Substitutions in a nanobody designed against a Herbaspirillum FxLYD domain-containing protein

Target, the FxLYD domain-containing protein: MKKISLLAAGMLLAIAAYAQQSDKVSVRDMGVAPGPAPQARYLVGTATNVTPGDLKTVILEFNLFDAQNAQVGNASAVTQNLAAGGAWKFQALTVQPFDHAKLARITAY

Starting nanobody (numbered sequentially along the chain): QVQLVESGGGLVQAEGSLRLSCLVSGDVPRIIFIGWYRQAPGKQREFVARILRGGFIDYADSVRGRFTISKDNSKKTLYLQMGSLQPEDTAVYYCRLVSGRDYWGQGTQVTVSS

All structures and binding effects were predictions from evaluating modelled interfaces, not measurements.

(1) F33A outperformed the starting design in silico and became the parent. In CDR1, the small alanine still rested against target V50, as the phenylalanine had. Elsewhere, binder R50 gained contact with target S26, and binder R96 formed a hydrogen bond to the backbone of target D23. Removing the ring may have let the neighbouring residues settle closer to the target.

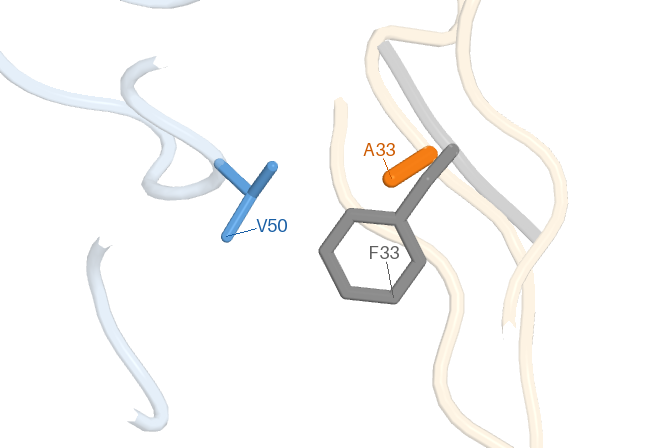
F33A beside target V50, with the old side chain in gray, the new one in orange and target residues in blue. Dashes in these pictures mark polar contacts in a single prediction; the text follows the consensus of the predictions, so the two can differ.

(2) I32F+R53Y+V98I+G100D underperformed the parent by a wide margin in silico, and the model could not place the mutant reliably. In the parent, I32 lay against target V50, A84 and G85, and V98 against target T51 and P52, while R53 and G100 were peripheral. Enlarging both nonpolar residues may have spoiled their fit, but no single substitution could be blamed.

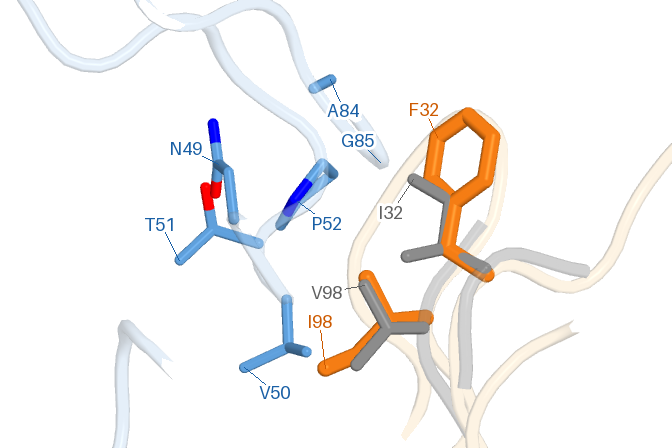
I32F and V98I with target residues N49 to P52, A84 and G85.

(3) G54D was predicted to bind more tightly and was carried forward. The CDR2 glycine had made no lasting contact, whereas the aspartate formed a salt bridge with R28 on a target strand. Pairing an acidic side chain with this positive charge probably accounted for the gain.

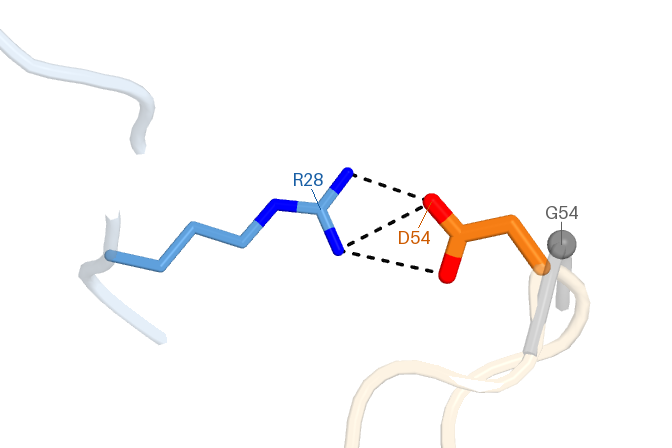
G54D and target R28.

(4) R96L left predicted binding essentially unchanged, so the parent was retained. The CDR3 arginine had only grazed target D23 and V50, and the leucine made no consistent contact, while framework D61 came to lie against target Y18. The arginine appeared to contribute little in this parent.

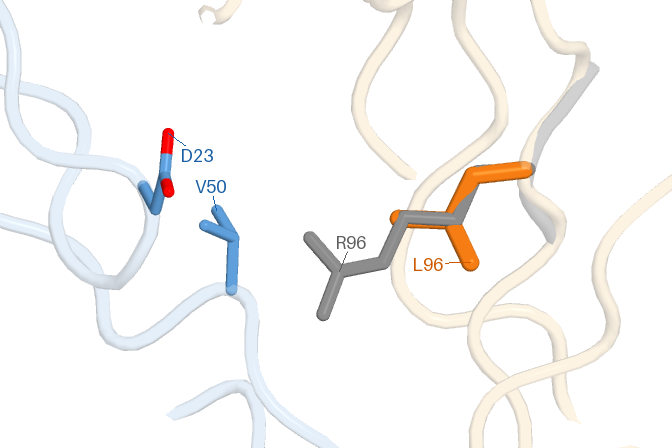
R96L near target D23 and V50.

(5) For F56I, the predicted effect was negative, and the substitution was dropped. Both side chains at this CDR2 position lay against target R28, and binder R50 even gained contact with target V50. A flat aromatic ring can interact favorably with an arginine's charged group, which may explain why a branched aliphatic side chain was a poorer partner.

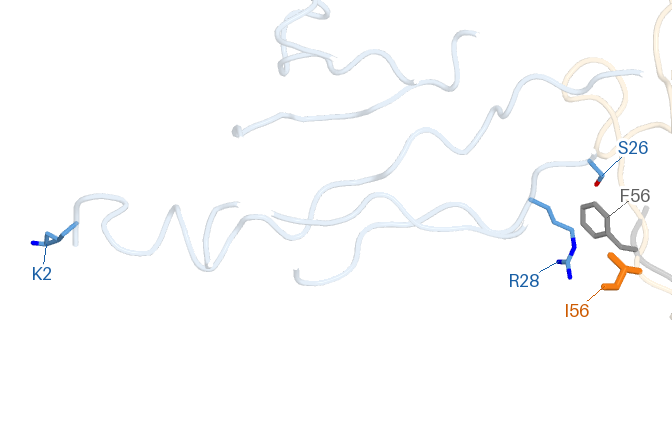
F56I with target K2, S26 and R28.

(6) A33V performed on a par with the parent in silico and was not adopted. Valine met target V50 just as alanine did. Together with mutant 1, this suggested that the CDR1 site accepted small aliphatic side chains more readily than a bulky ring.

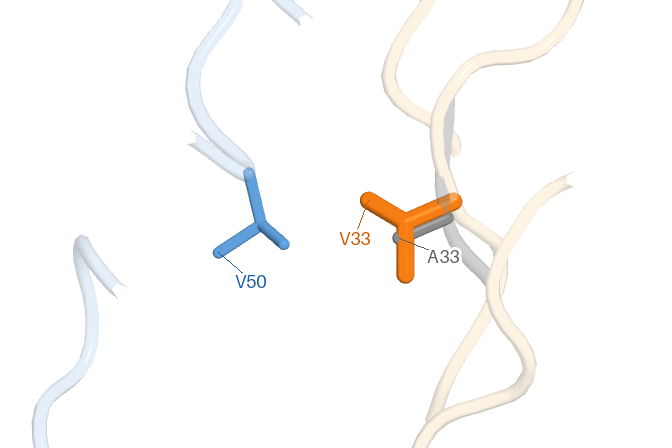
A33V beside target V50.

(7) R101S had no appreciable predicted effect, and the arginine stayed. Both residues merely brushed target P52, so neither length nor charge seemed important at this edge of CDR3.

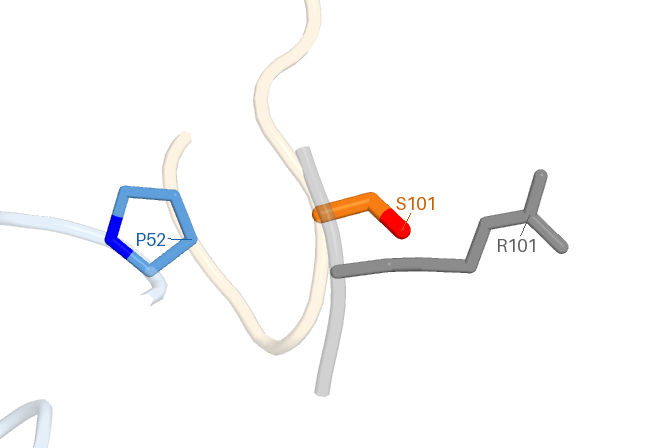
R101S near target P52.

(8) S99A was predicted to bind about as well as the parent, which was kept. This CDR3 position had only marginal contact with target P52, with or without its hydroxyl group.

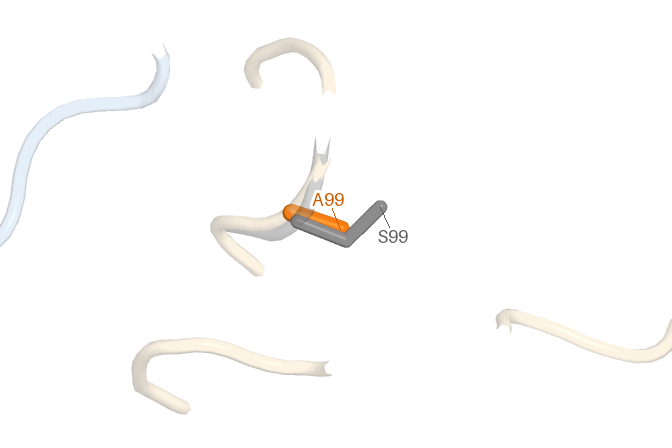
S99A, with no target residue close enough to be drawn.

(9) F56N+D58N+Y59L+V98I was predicted to bind much more weakly and was discarded. In CDR2, N56 stayed against target R28 but lacked the ring, and N58 kept the hydrogen bond to target S26 but lost the aspartate's salt bridge with target K2. Position 59 remained peripheral. In CDR3, I98 added target V50 to its contacts, while binder I32 lost that residue and binder D102 left target P52. Removing the ring and the charge plausibly contributed, although their effects were not separated.

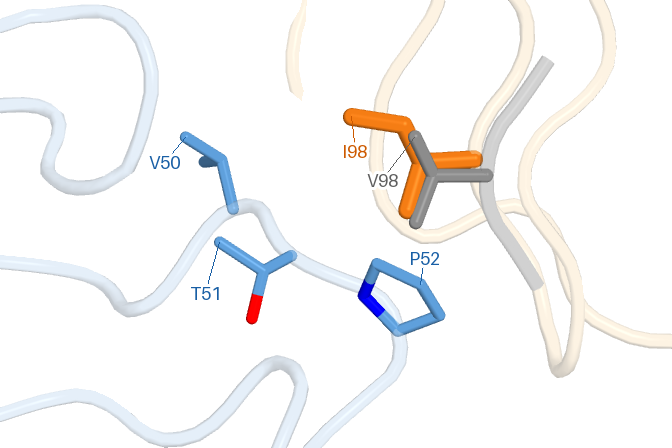
V98I with target V50, T51 and P52.

(10) L52Y underperformed severely in silico, and the leucine was retained. This CDR2 residue had fitted against target S26, T48 and V50. Tyrosine donated or accepted a hydrogen bond at S26 and still reached T48, but no longer V50. Although binder R96 gained a hydrogen bond to the target V50 backbone, binder I32 lost contact with V50, and binder R50 and D58 lost their interactions with S26. The ring was probably too large for the site, disturbing its neighbours at a cost the new bonds could not repay.

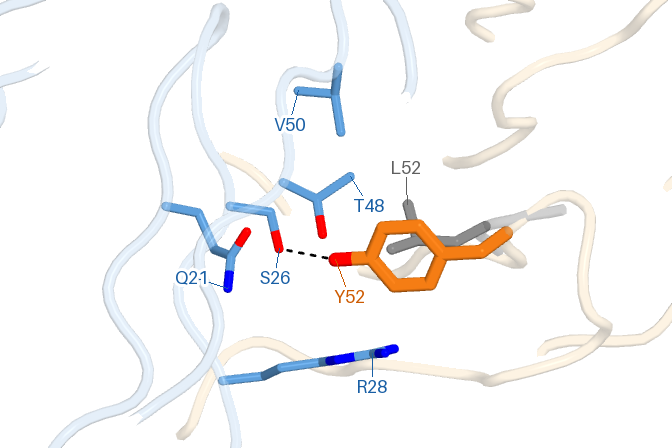
L52Y with target Q21, S26, R28, T48 and V50.

(11) The predicted effect of R50T was negative, leaving the parent in place. The CDR2 arginine had hydrogen-bonded to target Q21 and the V25 backbone and had lain against S26. Threonine, apparently too short, maintained none of these contacts. Binder D58 also switched its hydrogen bond from target S26 to Q21.

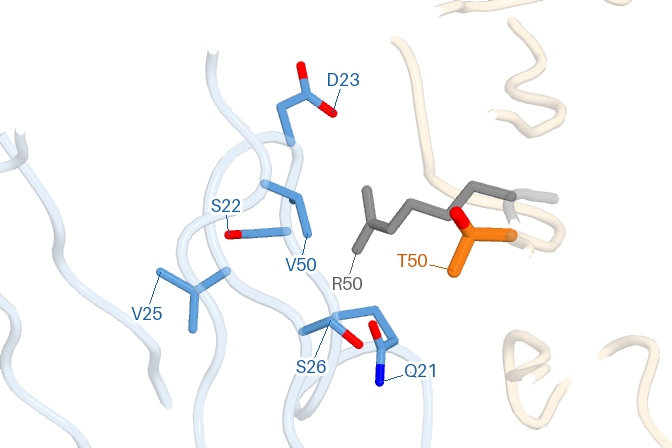
R50T with target Q21 to D23, V25, S26 and V50.

(12) D102I matched the parent in silico and was not carried forward. Both side chains at this CDR3 position rested on target P52. Framework Y37 gained a hydrogen bond to target D23, while binder R50 lost contact with target S26. Greater hydrophobicity alone thus seemed to offer no net benefit beside the proline.

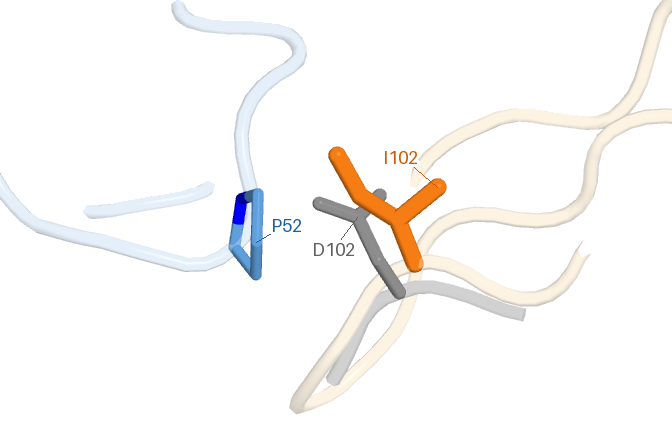
D102I beside target P52.

(13) L52I+F56R+D58V+G100S had a strongly negative predicted effect and was rejected. Of leucine's three target partners, I52 kept only T48. R56 formed a salt bridge with target D29 but brought a positive charge close to target R28. V58 touched target Q21 and gave up the polar bonds to K2 and S26, while S100 stayed peripheral. Binder R50 gained interactions with target S26 and V50, but binder I32 lost V50. Poorer packing, charge repulsion and lost polar bonds could each have contributed.

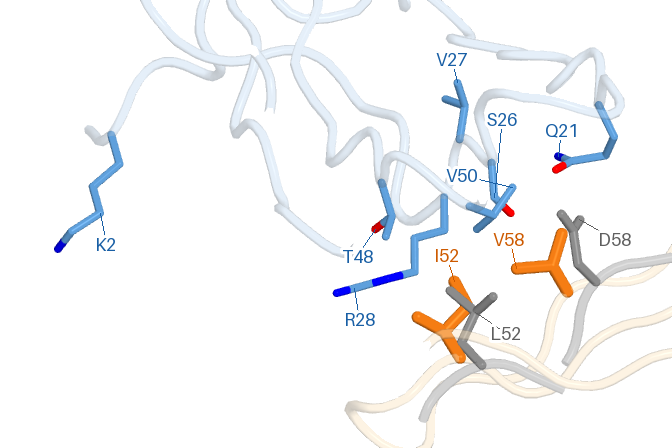
L52I and D58V with target K2, Q21, S26 to R28, T48 and V50.

(14) R30N+S99A+G100S+D102Y outperformed the parent in silico, and all four substitutions were carried forward. Position 30 in CDR1 stayed clear of the target, and positions 99 and 100 still only skimmed target P52. Y102, however, covered both T51 and P52 of that target loop, where aspartate had reached only the proline. Target D23 also gained a hydrogen bond from binder Y37 and a salt bridge with binder R96. Aromatic rings pack well on proline, making Y102 a plausible contributor, but this mutant did not isolate it.

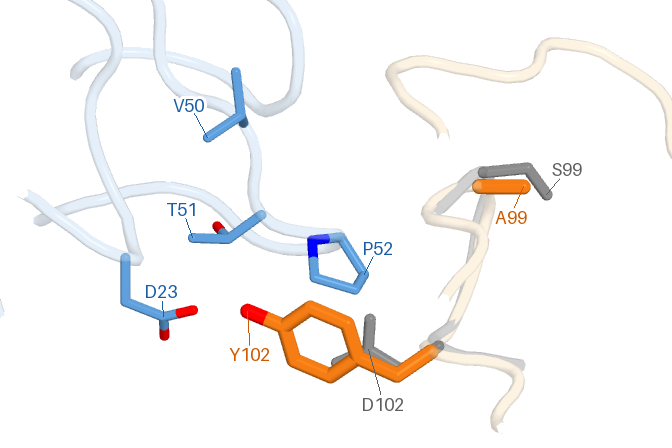
D102Y and S99A with target D23, V50, T51 and P52.

(15) R96G was neutral in silico, and the parent was unchanged. Glycine abolished the salt bridge with target D23, and binder Y37 lost its interactions with the same residue, although framework F47 gained contact there. These losses did not explain the outcome, but as with R96L, the arginine appeared dispensable.

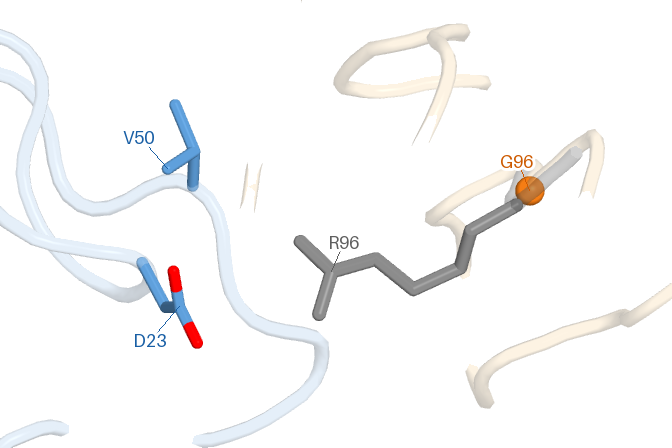
R96G near target D23 and V50.

(16) For A33P+D58L+Y59N+R101L, the predicted effect was strongly negative, with no dependable binding arrangement, and the mutant was set aside. In the parent, D58 hydrogen-bonded to target S26, whereas A33, Y59 and R101 made little or no contact. Leucine could not supply that bond, and proline may have distorted the backbone at the end of CDR1, but the cause remained unresolved.

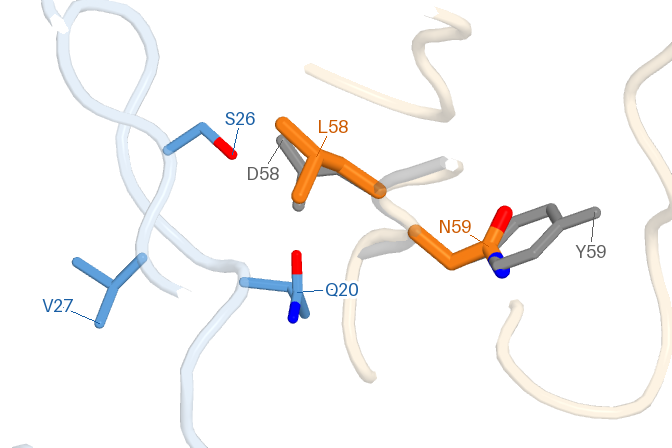
D58L and Y59N, laid onto the parent's pose, with target Q20, S26 and V27.

(17) R101K made no real difference to predicted binding and was not kept. Lysine preserved both the charge and the glancing contact with target P52, in line with the tolerance seen for serine.

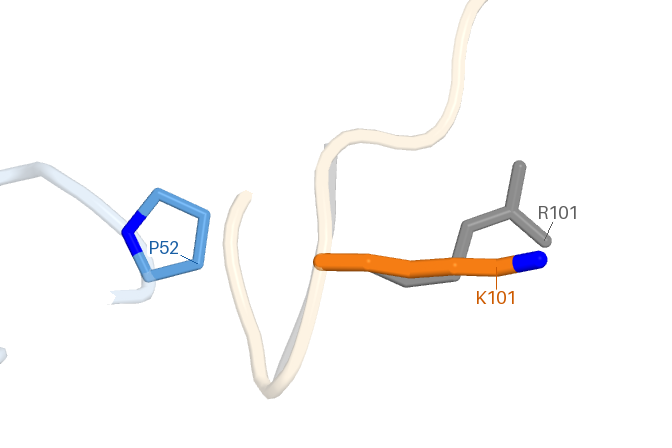
R101K near target P52.

(18) Y102L was predicted to bind more weakly, so the tyrosine remained. Leucine held on to target P52 but no longer reached T51. Since aspartate and isoleucine had also contacted only P52, the broader coverage of the ring was the likely advantage. This supported a role for D102Y in mutant 14.

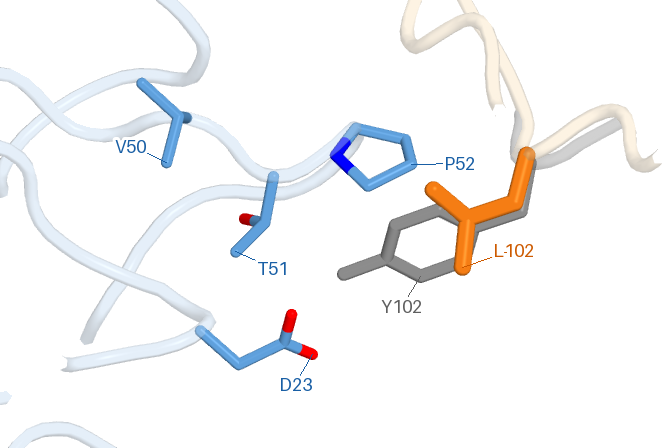
Y102L with target D23, V50, T51 and P52.

(19) R50L underperformed in silico and was not adopted. In this parent, the arginine hydrogen-bonded to the backbone of target S22, D23 and V25 and lay against S26 and V50. Leucine scarcely reached the latter two, and the nanobody shifted on the target. Binder Y37 lost its hydrogen bond to target D23, and binder L52 lost target S26 and V50. Taken with R50T, this suggested that the site needed both reach and hydrogen-bond donors.

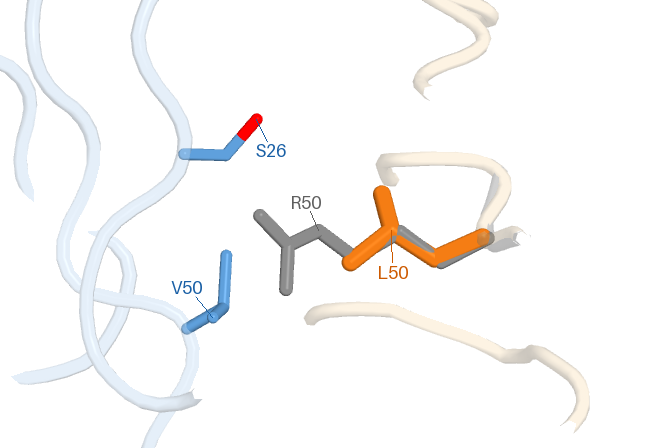
R50L with target S26 and V50, the parent laid onto the mutant's pose.

The best design overall was mutant 14, which carried R30N+F33A+G54D+S99A+G100S+D102Y. It far outperformed the starting nanobody in silico, and its interface was modelled with confidence.

Final nanobody: QVQLVESGGGLVQAEGSLRLSCLVSGDVPNIIAIGWYRQAPGKQREFVARILRDGFIDYADSVRGRFTISKDNSKKTLYLQMGSLQPEDTAVYYCRLVASRYYWGQGTQVTVSS

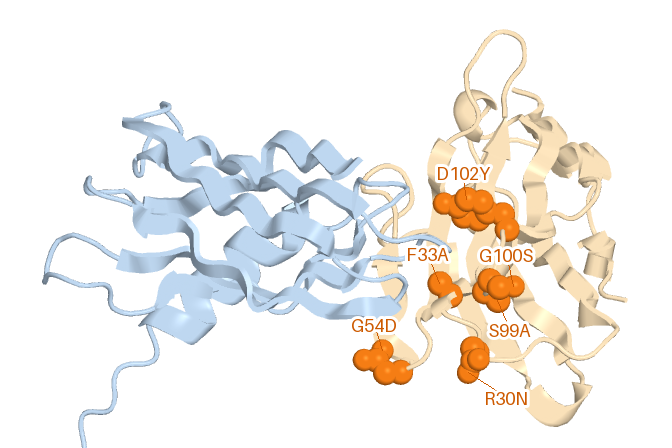
The final complex, with the target in pale blue, the binder in pale orange and side chains that differ from the start as orange spheres.

For this target, the predictions favored a CDR2 that combined polar anchors with close packing. Binder position 50 called for a long hydrogen-bond donor, arginine, to reach the backbone of target S22, D23 and V25, and position 52 for leucine against target S26, T48 and V50. Target R28 was best met by an acidic residue at binder position 54 and an aromatic ring at 56. Binder D58 hydrogen-bonded to target S26, although it was replaced only in combinations.

Around the target loop from V50 to P52, the predictions favored a small side chain at binder position 33 and tyrosine at 102. Binder I32 and V98 also packed there, and framework Y37 and D61 bonded to target D23 and Q21, but none was tested alone. Binder positions 96, 99 and 101 tolerated the single substitutions tried. The changes to avoid were a bulky ring at binder position 33 or 52, a shorter or nonpolar residue at 50, loss of the ring at 56 or 102 and, more tentatively, a positive charge beside target R28.